# Mutating a minibinder against a Chlorobiales peroxiredoxin

A phenylalanine on a loop of the target, a thioredoxin-dependent peroxiredoxin from Chlorobiales, lay among the helices of an 84-residue minibinder. Every structure and binding outcome described here was computed, not measured.

Target sequence: MIEEGKIAPDFTLPDSTGKMVSLSEFKGRKVLLIFYPGDDTPVCTAQLCDYRNNVAAFTSRGITVIGISGDSPESHKQFAEKHKLPFLLLSDQERTVAKAYDALGFLGMAQRAYVLIDEQGLVLLSYSDFLPVTYQPMKDLLARIDAS

Starting binder: RPLEEAERLSPRNARLMAEYFEEYLDIDPESMRRSARGHRERFREMPEEEVRRFVRLFMRRVGPSASRRTRRNMRRFFRLARER

Computed backbone of the complex, before any changes:
């Protein structure tokens, strides 16, 4: 994982409509990047639905949540519509952003990772799950965020 | 943290892990070596005892959901990932 206390690598990726979004557009706000293995898998669905059900905890902390996976913009659009996900989902199909964040994982699968970036672009939290079938439940994620 | 994740494996997630190994590691021996090599750094950062406990627990939880062939491949994968 990339090191806490470093400047977060910038990137530009397409959202679910194909619009290009850069990390630098979020300066002045805290950003939580969630790298996840892929859309419509049971664990990723459970993770993002848990966070959806608790979205007020992010907004009350001034945190914008951004999901990143190797799926296409169309896959992200369908995934978000199906599960009513309120999060921006960005397509890292070549996995260049995942590599820059050292978020490549188990068995060559994209690693499930959590990167909290402050208002100036500094990494406050950098954490990853080792197994692709586990995730941080909302309570545990918030505890890590609050300790950071 | 790998050990904590193995401790938290549900029966459903253990089955899913066995399926991932079957699909991924039966396809190509070179892919097995590349994936195992990628995990060596992570295991070297852990105490050797903790790595042994993780592998033992993982095989205990996941192995029953895997075929004999898949279990053999899982053991080979972890042997390769633990090499120095």

That residue, target Phe130, met binder helices 1, 3 and 4. Target Leu131, Pro132 and Val133 continued the nonpolar surface, alongside Phe106 on a strand and Leu107 on a loop. Each trial mutated the incumbent, the best binder design so far, and was compared with it.

## Trial 1: Ser35 to Thr

Ser35 to Thr, in helix 3, was predicted to be neutral and was not kept. Threonine still touched target Leu107 but lost serine's hydrogen bond to that residue's backbone. A new contact between binder Tyr24 and target Met109 may have compensated.

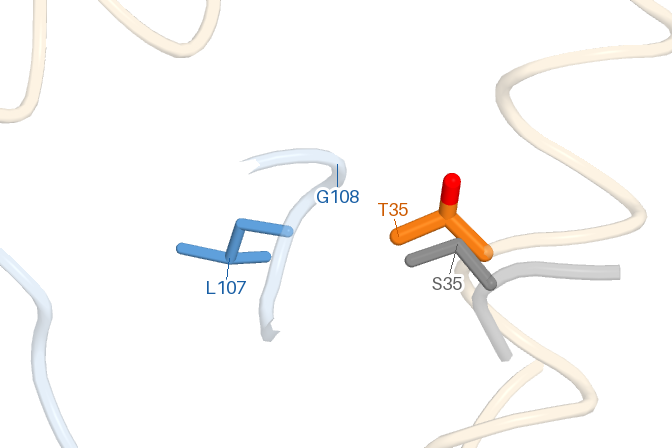
Ser35 (gray) to Thr (orange), with target Leu107 and Gly108 in blue. In every panel, a dashed line is a polar contact in that particular model; the text follows the consensus of the predictions, so the two can differ.

## Trial 2: His39 to Val

His39 to Val, in helix 3, was predicted to improve binding greatly and gave a new incumbent. Both side chains lay against target Phe106 and Phe130, but compact, nonpolar valine probably suited those rings better than a polar imidazole. Binder Phe78 also reached target Phe106. The gain came although target Leu107 lost its packing with binder Tyr24 and its hydrogen bonds to binder Tyr24 and Ser35.

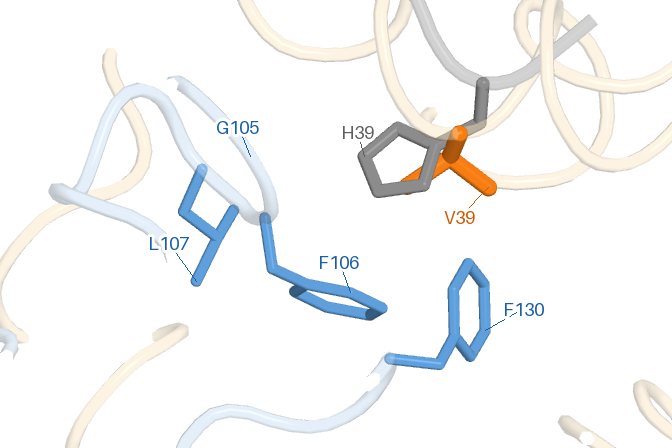
His39 to Val, with target Gly105, Phe106, Leu107 and Phe130.

## Trial 3: Phe21 to Ala

Phe21 to Ala, in helix 2, ranked far worse and was dropped. The ring had covered target Phe106 and Leu107, whereas alanine only grazed Leu107, which also lost contact with binder Ser35. New packing by binder Tyr24 and Phe58 apparently could not replace the missing hydrophobic bulk.

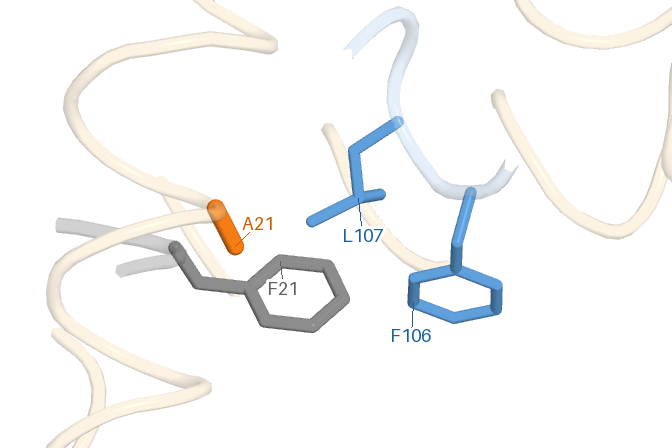
Phe21 to Ala, with target Phe106 and Leu107.

## Trial 4: Phe77 to Trp

Phe77 to Trp, in helix 5, was computed to be favorable and was carried forward. The larger ring kept the same partners, target Phe106 and Leu107, and may have covered them more fully. The backbone of binder Ser35 now hydrogen-bonded to those of target Leu107 and Gly108. Binder Tyr24 regained contact with target Leu107 as binder Leu25 lost it.

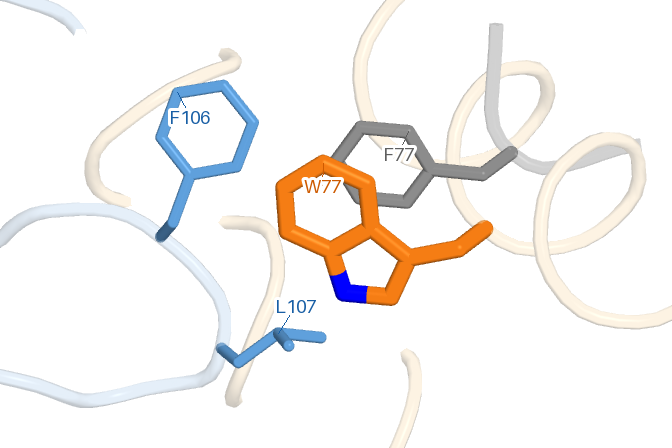
Phe77 to Trp, with target Phe106 and Leu107.

## Trial 5: Phe43 to Asn

Phe43 to Asn, in helix 3, made the design far less likely to bind, by the model, and was discarded. Phenylalanine had rested against target Phe130; with asparagine, the binder could not be placed reliably. A small polar amide was probably a poor substitute for ring-to-ring packing.

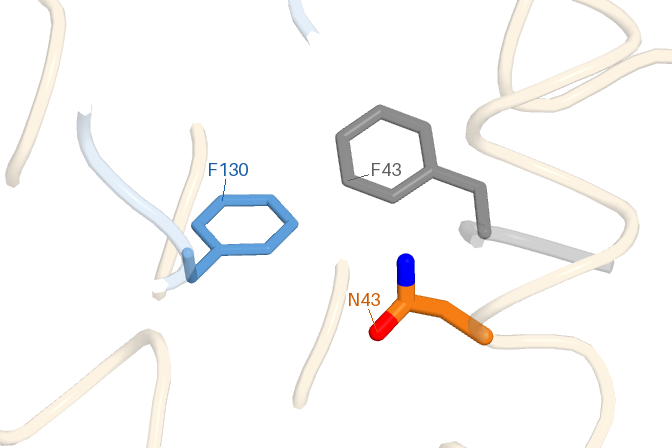
Phe43 to Asn, with target Phe130.

## Trial 6: Pro2 to Trp and Phe54 to Tyr

Together, Pro2 to Trp in helix 1 and Phe54 to Tyr in helix 4 were predicted to be strongly deleterious, so the incumbent stayed. Proline had touched target Phe130, and phenylalanine had touched target Phe106, Phe130 and Leu131. No dependable binding arrangement emerged for the variant. Crowding by tryptophan or burial of tyrosine's hydroxyl could have been responsible, but this trial could not separate them.

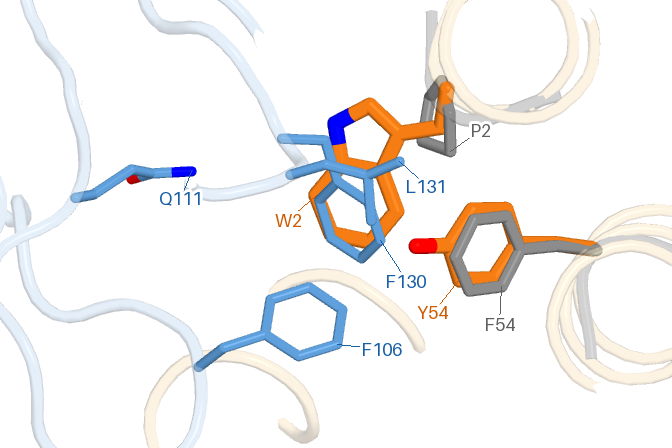
Phe54 to Tyr and Pro2 to Trp, overlaid on the earlier design's pose, with target Phe106, Gln111, Phe130 and Leu131.

## Trial 7: Ser35 to Leu

Ser35 to Leu was computed to be highly unfavorable and was rejected. Leucine still met target Leu107, but the backbone hydrogen bonds to target Leu107 and Gly108 disappeared. Its bulk may have held helix 3 too far away for them to form.

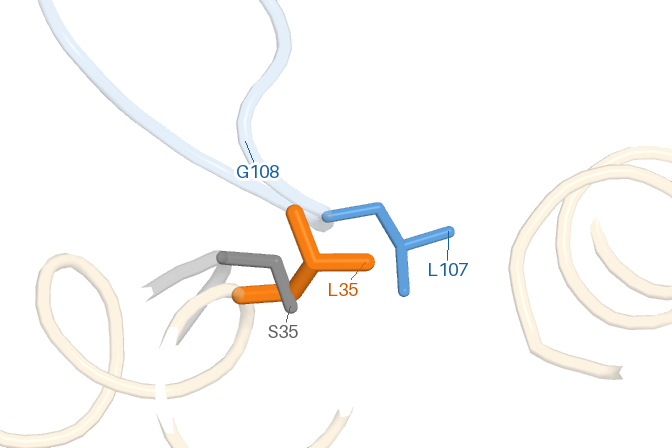
Ser35 to Leu, with target Leu107 and Gly108.

## Trial 8: Val39 to Lys

Val39 to Lys was predicted to impair binding severely, and valine stayed. Lysine kept the contacts with target Phe106 and Phe130, probably at the cost of placing a charge in nonpolar surroundings. Binder Ser35 also lost its backbone bonds to the target, and binder Leu16 left target Pro42.

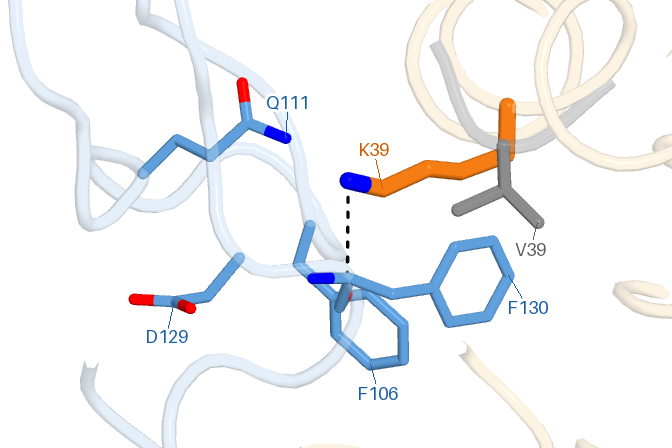
Val39 to Lys, the old binder overlaid on the new pose, with target Phe106, Gln111, Asp129 and Phe130.

## Trial 9: Glu5 to Asn

With Glu5 to Asn, in helix 1, the design ranked far worse and was set aside. Despite the nearby negative charge of target Asp129, glutamate had hydrogen-bonded to target Thr134 and the backbone of Phe130 and Leu131. The variant's placement was uncertain, plausibly because the shorter, neutral side chain could not sustain that network.

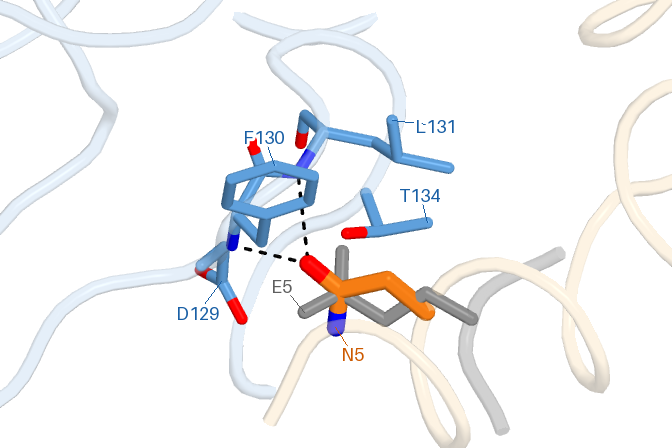
Glu5 to Asn, with target Asp129, Phe130, Leu131 and Thr134.

## Trial 10: Pro2 to Tyr

By the model, Pro2 to Tyr left the design much less likely to bind, and it was not retained. Proline had sat against target Phe130, while tyrosine yielded no trustworthy complex. An aromatic residue here was thus damaging even without a change at binder position 54.

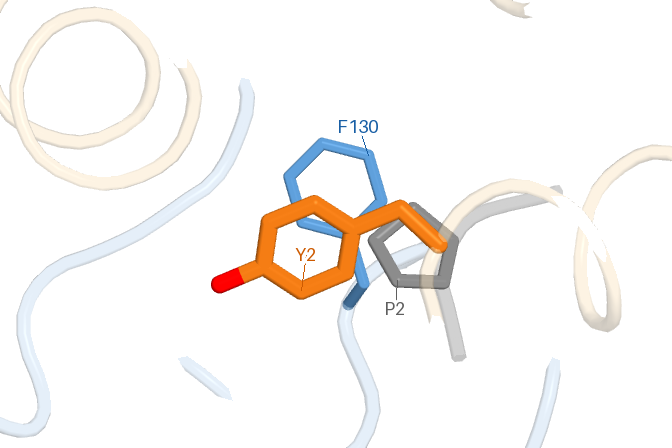
Pro2 to Tyr, with target Phe130.

## Trial 11: Leu16 to Ser and Tyr24 to Leu

The helix 2 pair Leu16 to Ser and Tyr24 to Leu ranked worse and was dropped. Binder Leu16 had packed against target Pro42 and Val133, but serine only brushed Val133. Binder position 24 kept its contact with target Leu107. Reduced nonpolar coverage was a possible cause, though neither mutation was tested alone.

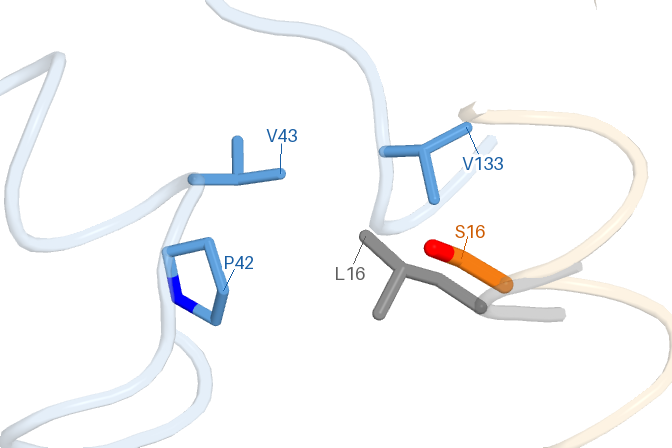
Leu16 to Ser, with target Pro42, Val43 and Val133.

## Trial 12: Leu16 to Gln

Leu16 to Gln was predicted to be neutral, leaving the incumbent in place. Glutamine only skimmed target Pro42 and Val133, and binder Asn13 lost its hydrogen bond to the latter. Meanwhile, binder Tyr20 reached target Thr41 and binder Leu25 reached target Leu107. Close packing by binder residue 16 therefore seemed dispensable.

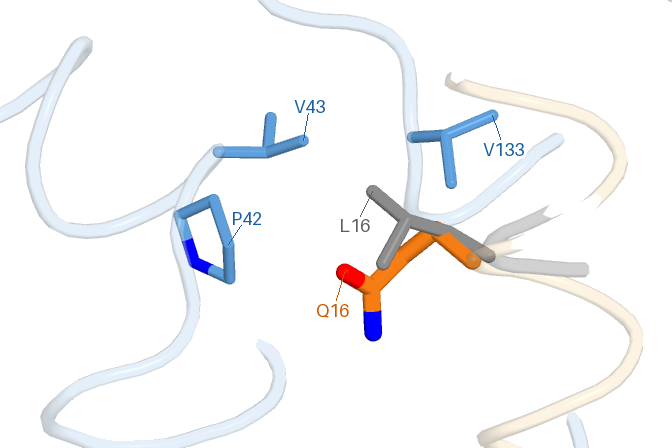
Leu16 to Gln, with target Pro42, Val43 and Val133.

## Trial 13: Leu9 to Val and Met17 to Phe

Combining Leu9 to Val, in a loop, with Met17 to Phe, in helix 2, was computed to be very unfavorable, and neither was kept. Valine nearly lost leucine's contact with target Leu131. Phenylalanine added that residue to methionine's partners, target Phe106, Pro132 and Val133, but binder Glu5, Leu16 and Tyr24 each lost some packing. Either the shortened side chain or the rigid ring may have disturbed the fit.

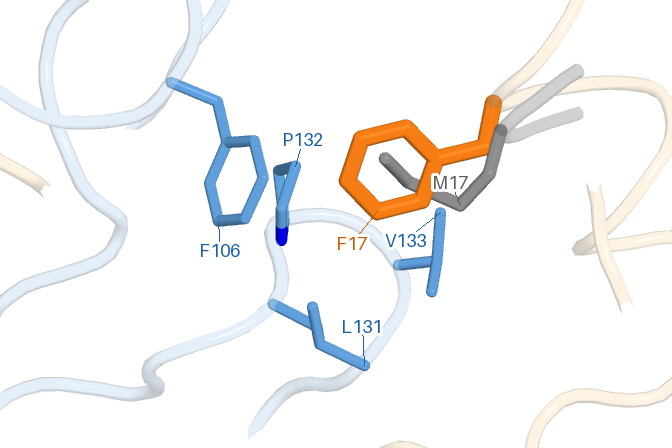
Met17 to Phe, with target Phe106, Leu131, Pro132 and Val133.

## Trial 14: Pro2 to Phe

Pro2 to Phe was predicted to be strongly deleterious and was rejected. As with the other aromatic replacements, the binder had no reliable placement, so tyrosine's hydroxyl was unlikely to have been the problem. The space beside target Phe130 may have been too small, or proline may have shaped the start of helix 1.

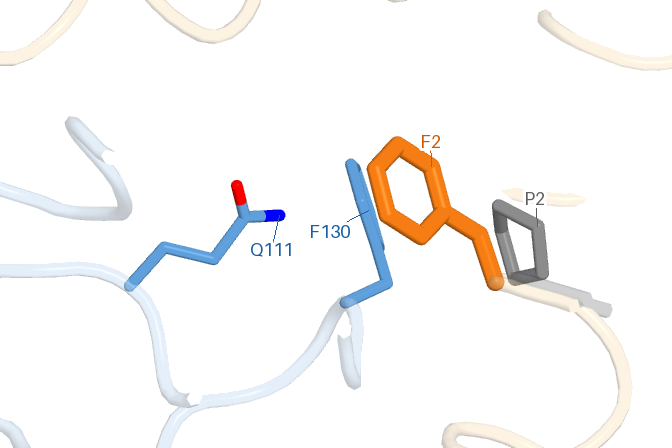
Pro2 to Phe, overlaid on the earlier design's pose, with target Gln111 and Phe130.

## Trial 15: Phe78 to Leu

Phe78 to Leu, in helix 5, ranked about level with the incumbent and was not adopted. The ring had touched target Phe106, whereas leucine made no lasting contact with the target. That interaction appeared to be peripheral.

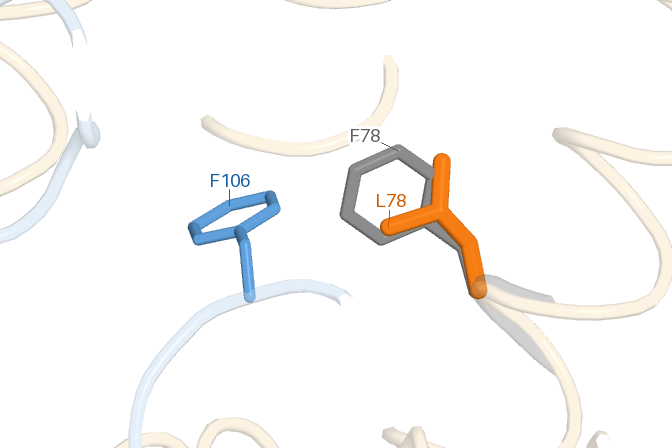
Phe78 to Leu, with target Phe106.

## Trial 16: Trp77 to Val

Trp77 to Val was predicted to impair binding greatly, so tryptophan remained. Valine lost steady contact with target Phe106 and Leu107, and the backbone bonds from binder Ser35 to the target vanished. The order of tryptophan over phenylalanine, with valine far below tryptophan, suggested that this position needed reach and a broad surface.

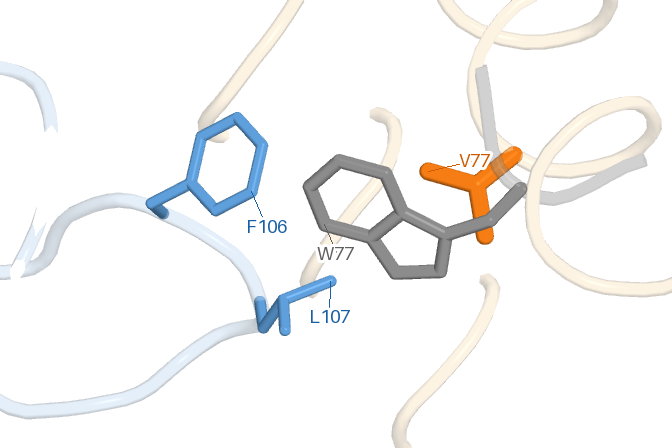
Trp77 to Val, with target Phe106 and Leu107.

## Trial 17: Arg42 to Glu

Arg42 to Glu, in helix 3, was computed to be neutral and was not carried forward. Both side chains leaned on target Phe130. Tolerance of the charge reversal suggested that the contact depended on their hydrocarbon portions.

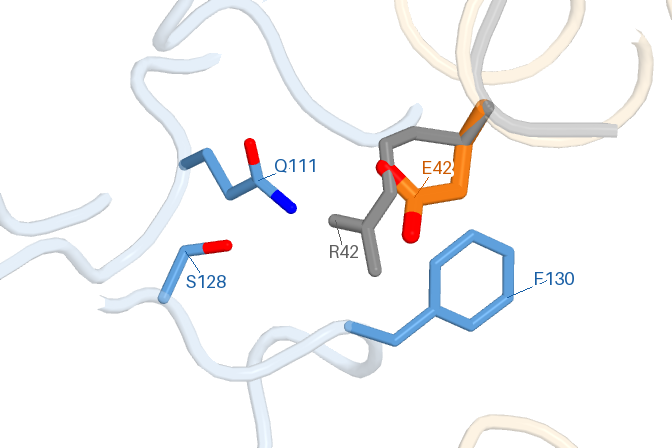
Arg42 to Glu, with target Gln111, Ser128 and Phe130.

## Trial 18: Ser35 to Thr and Arg37 to Glu

Ser35 to Thr with Arg37 to Glu, both in helix 3, was predicted to be beneficial, and the variant became the incumbent. Arginine had placed a positive charge near target Lys99; glutamate formed a salt bridge with it. Threonine preserved the backbone bonds to target Leu107 and Gly108 and added packing against Gly108. Threonine's earlier neutrality pointed toward the salt bridge as the cause, but that result came from a different background, so the credit remained uncertain.

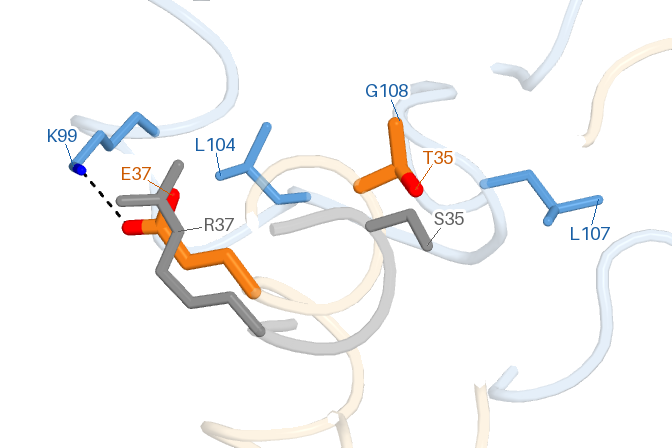
Ser35 to Thr and Arg37 to Glu, with target Lys99, Leu104, Leu107 and Gly108.

## The resulting design

The best design carried Ser35 to Thr, Arg37 to Glu, His39 to Val and Phe77 to Trp. It ranked far better than the start, and its interface was predicted with confidence.

Final binder: RPLEEAERLSPRNARLMAEYFEEYLDIDPESMRRTAEGVRERFREMPEEEVRRFVRLFMRRVGPSASRRTRRNMRRWFRLARER

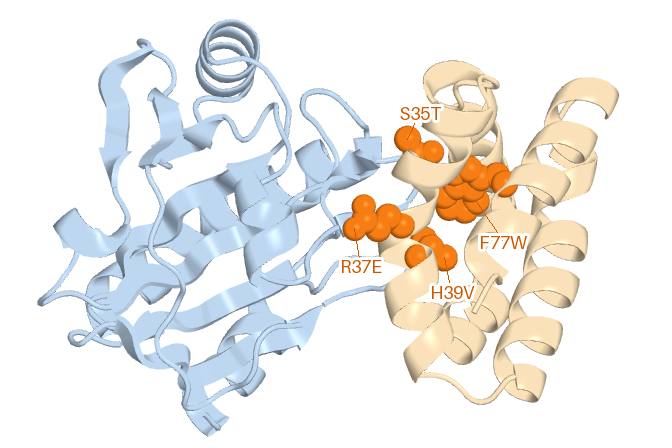
The final complex, with the target pale blue, the binder pale orange and the side chains that differ from the start as orange spheres.

## What the predictions favored

The predictions favored nonpolar cover over target Phe106, Leu107 and Phe130. On the binder, this meant large rings at 21, 43 and 77, with tryptophan the best tried at 77, a compact hydrophobe at 39 and proline at 2. Among polar residues, they favored binder Glu5 against the backbone of the target's Phe130 loop, serine or threonine at 35 to let the backbones meet, and probably an acid at 37 facing target Lys99.

Binder positions 16, 42 and 78 tolerated the single mutations tried. The changes to avoid, by the model, were aromatics at 2, a short amide at 5, leucine's bulk at 35, lysine's charge at 39, and small side chains in place of the rings at 21, 43 and 77.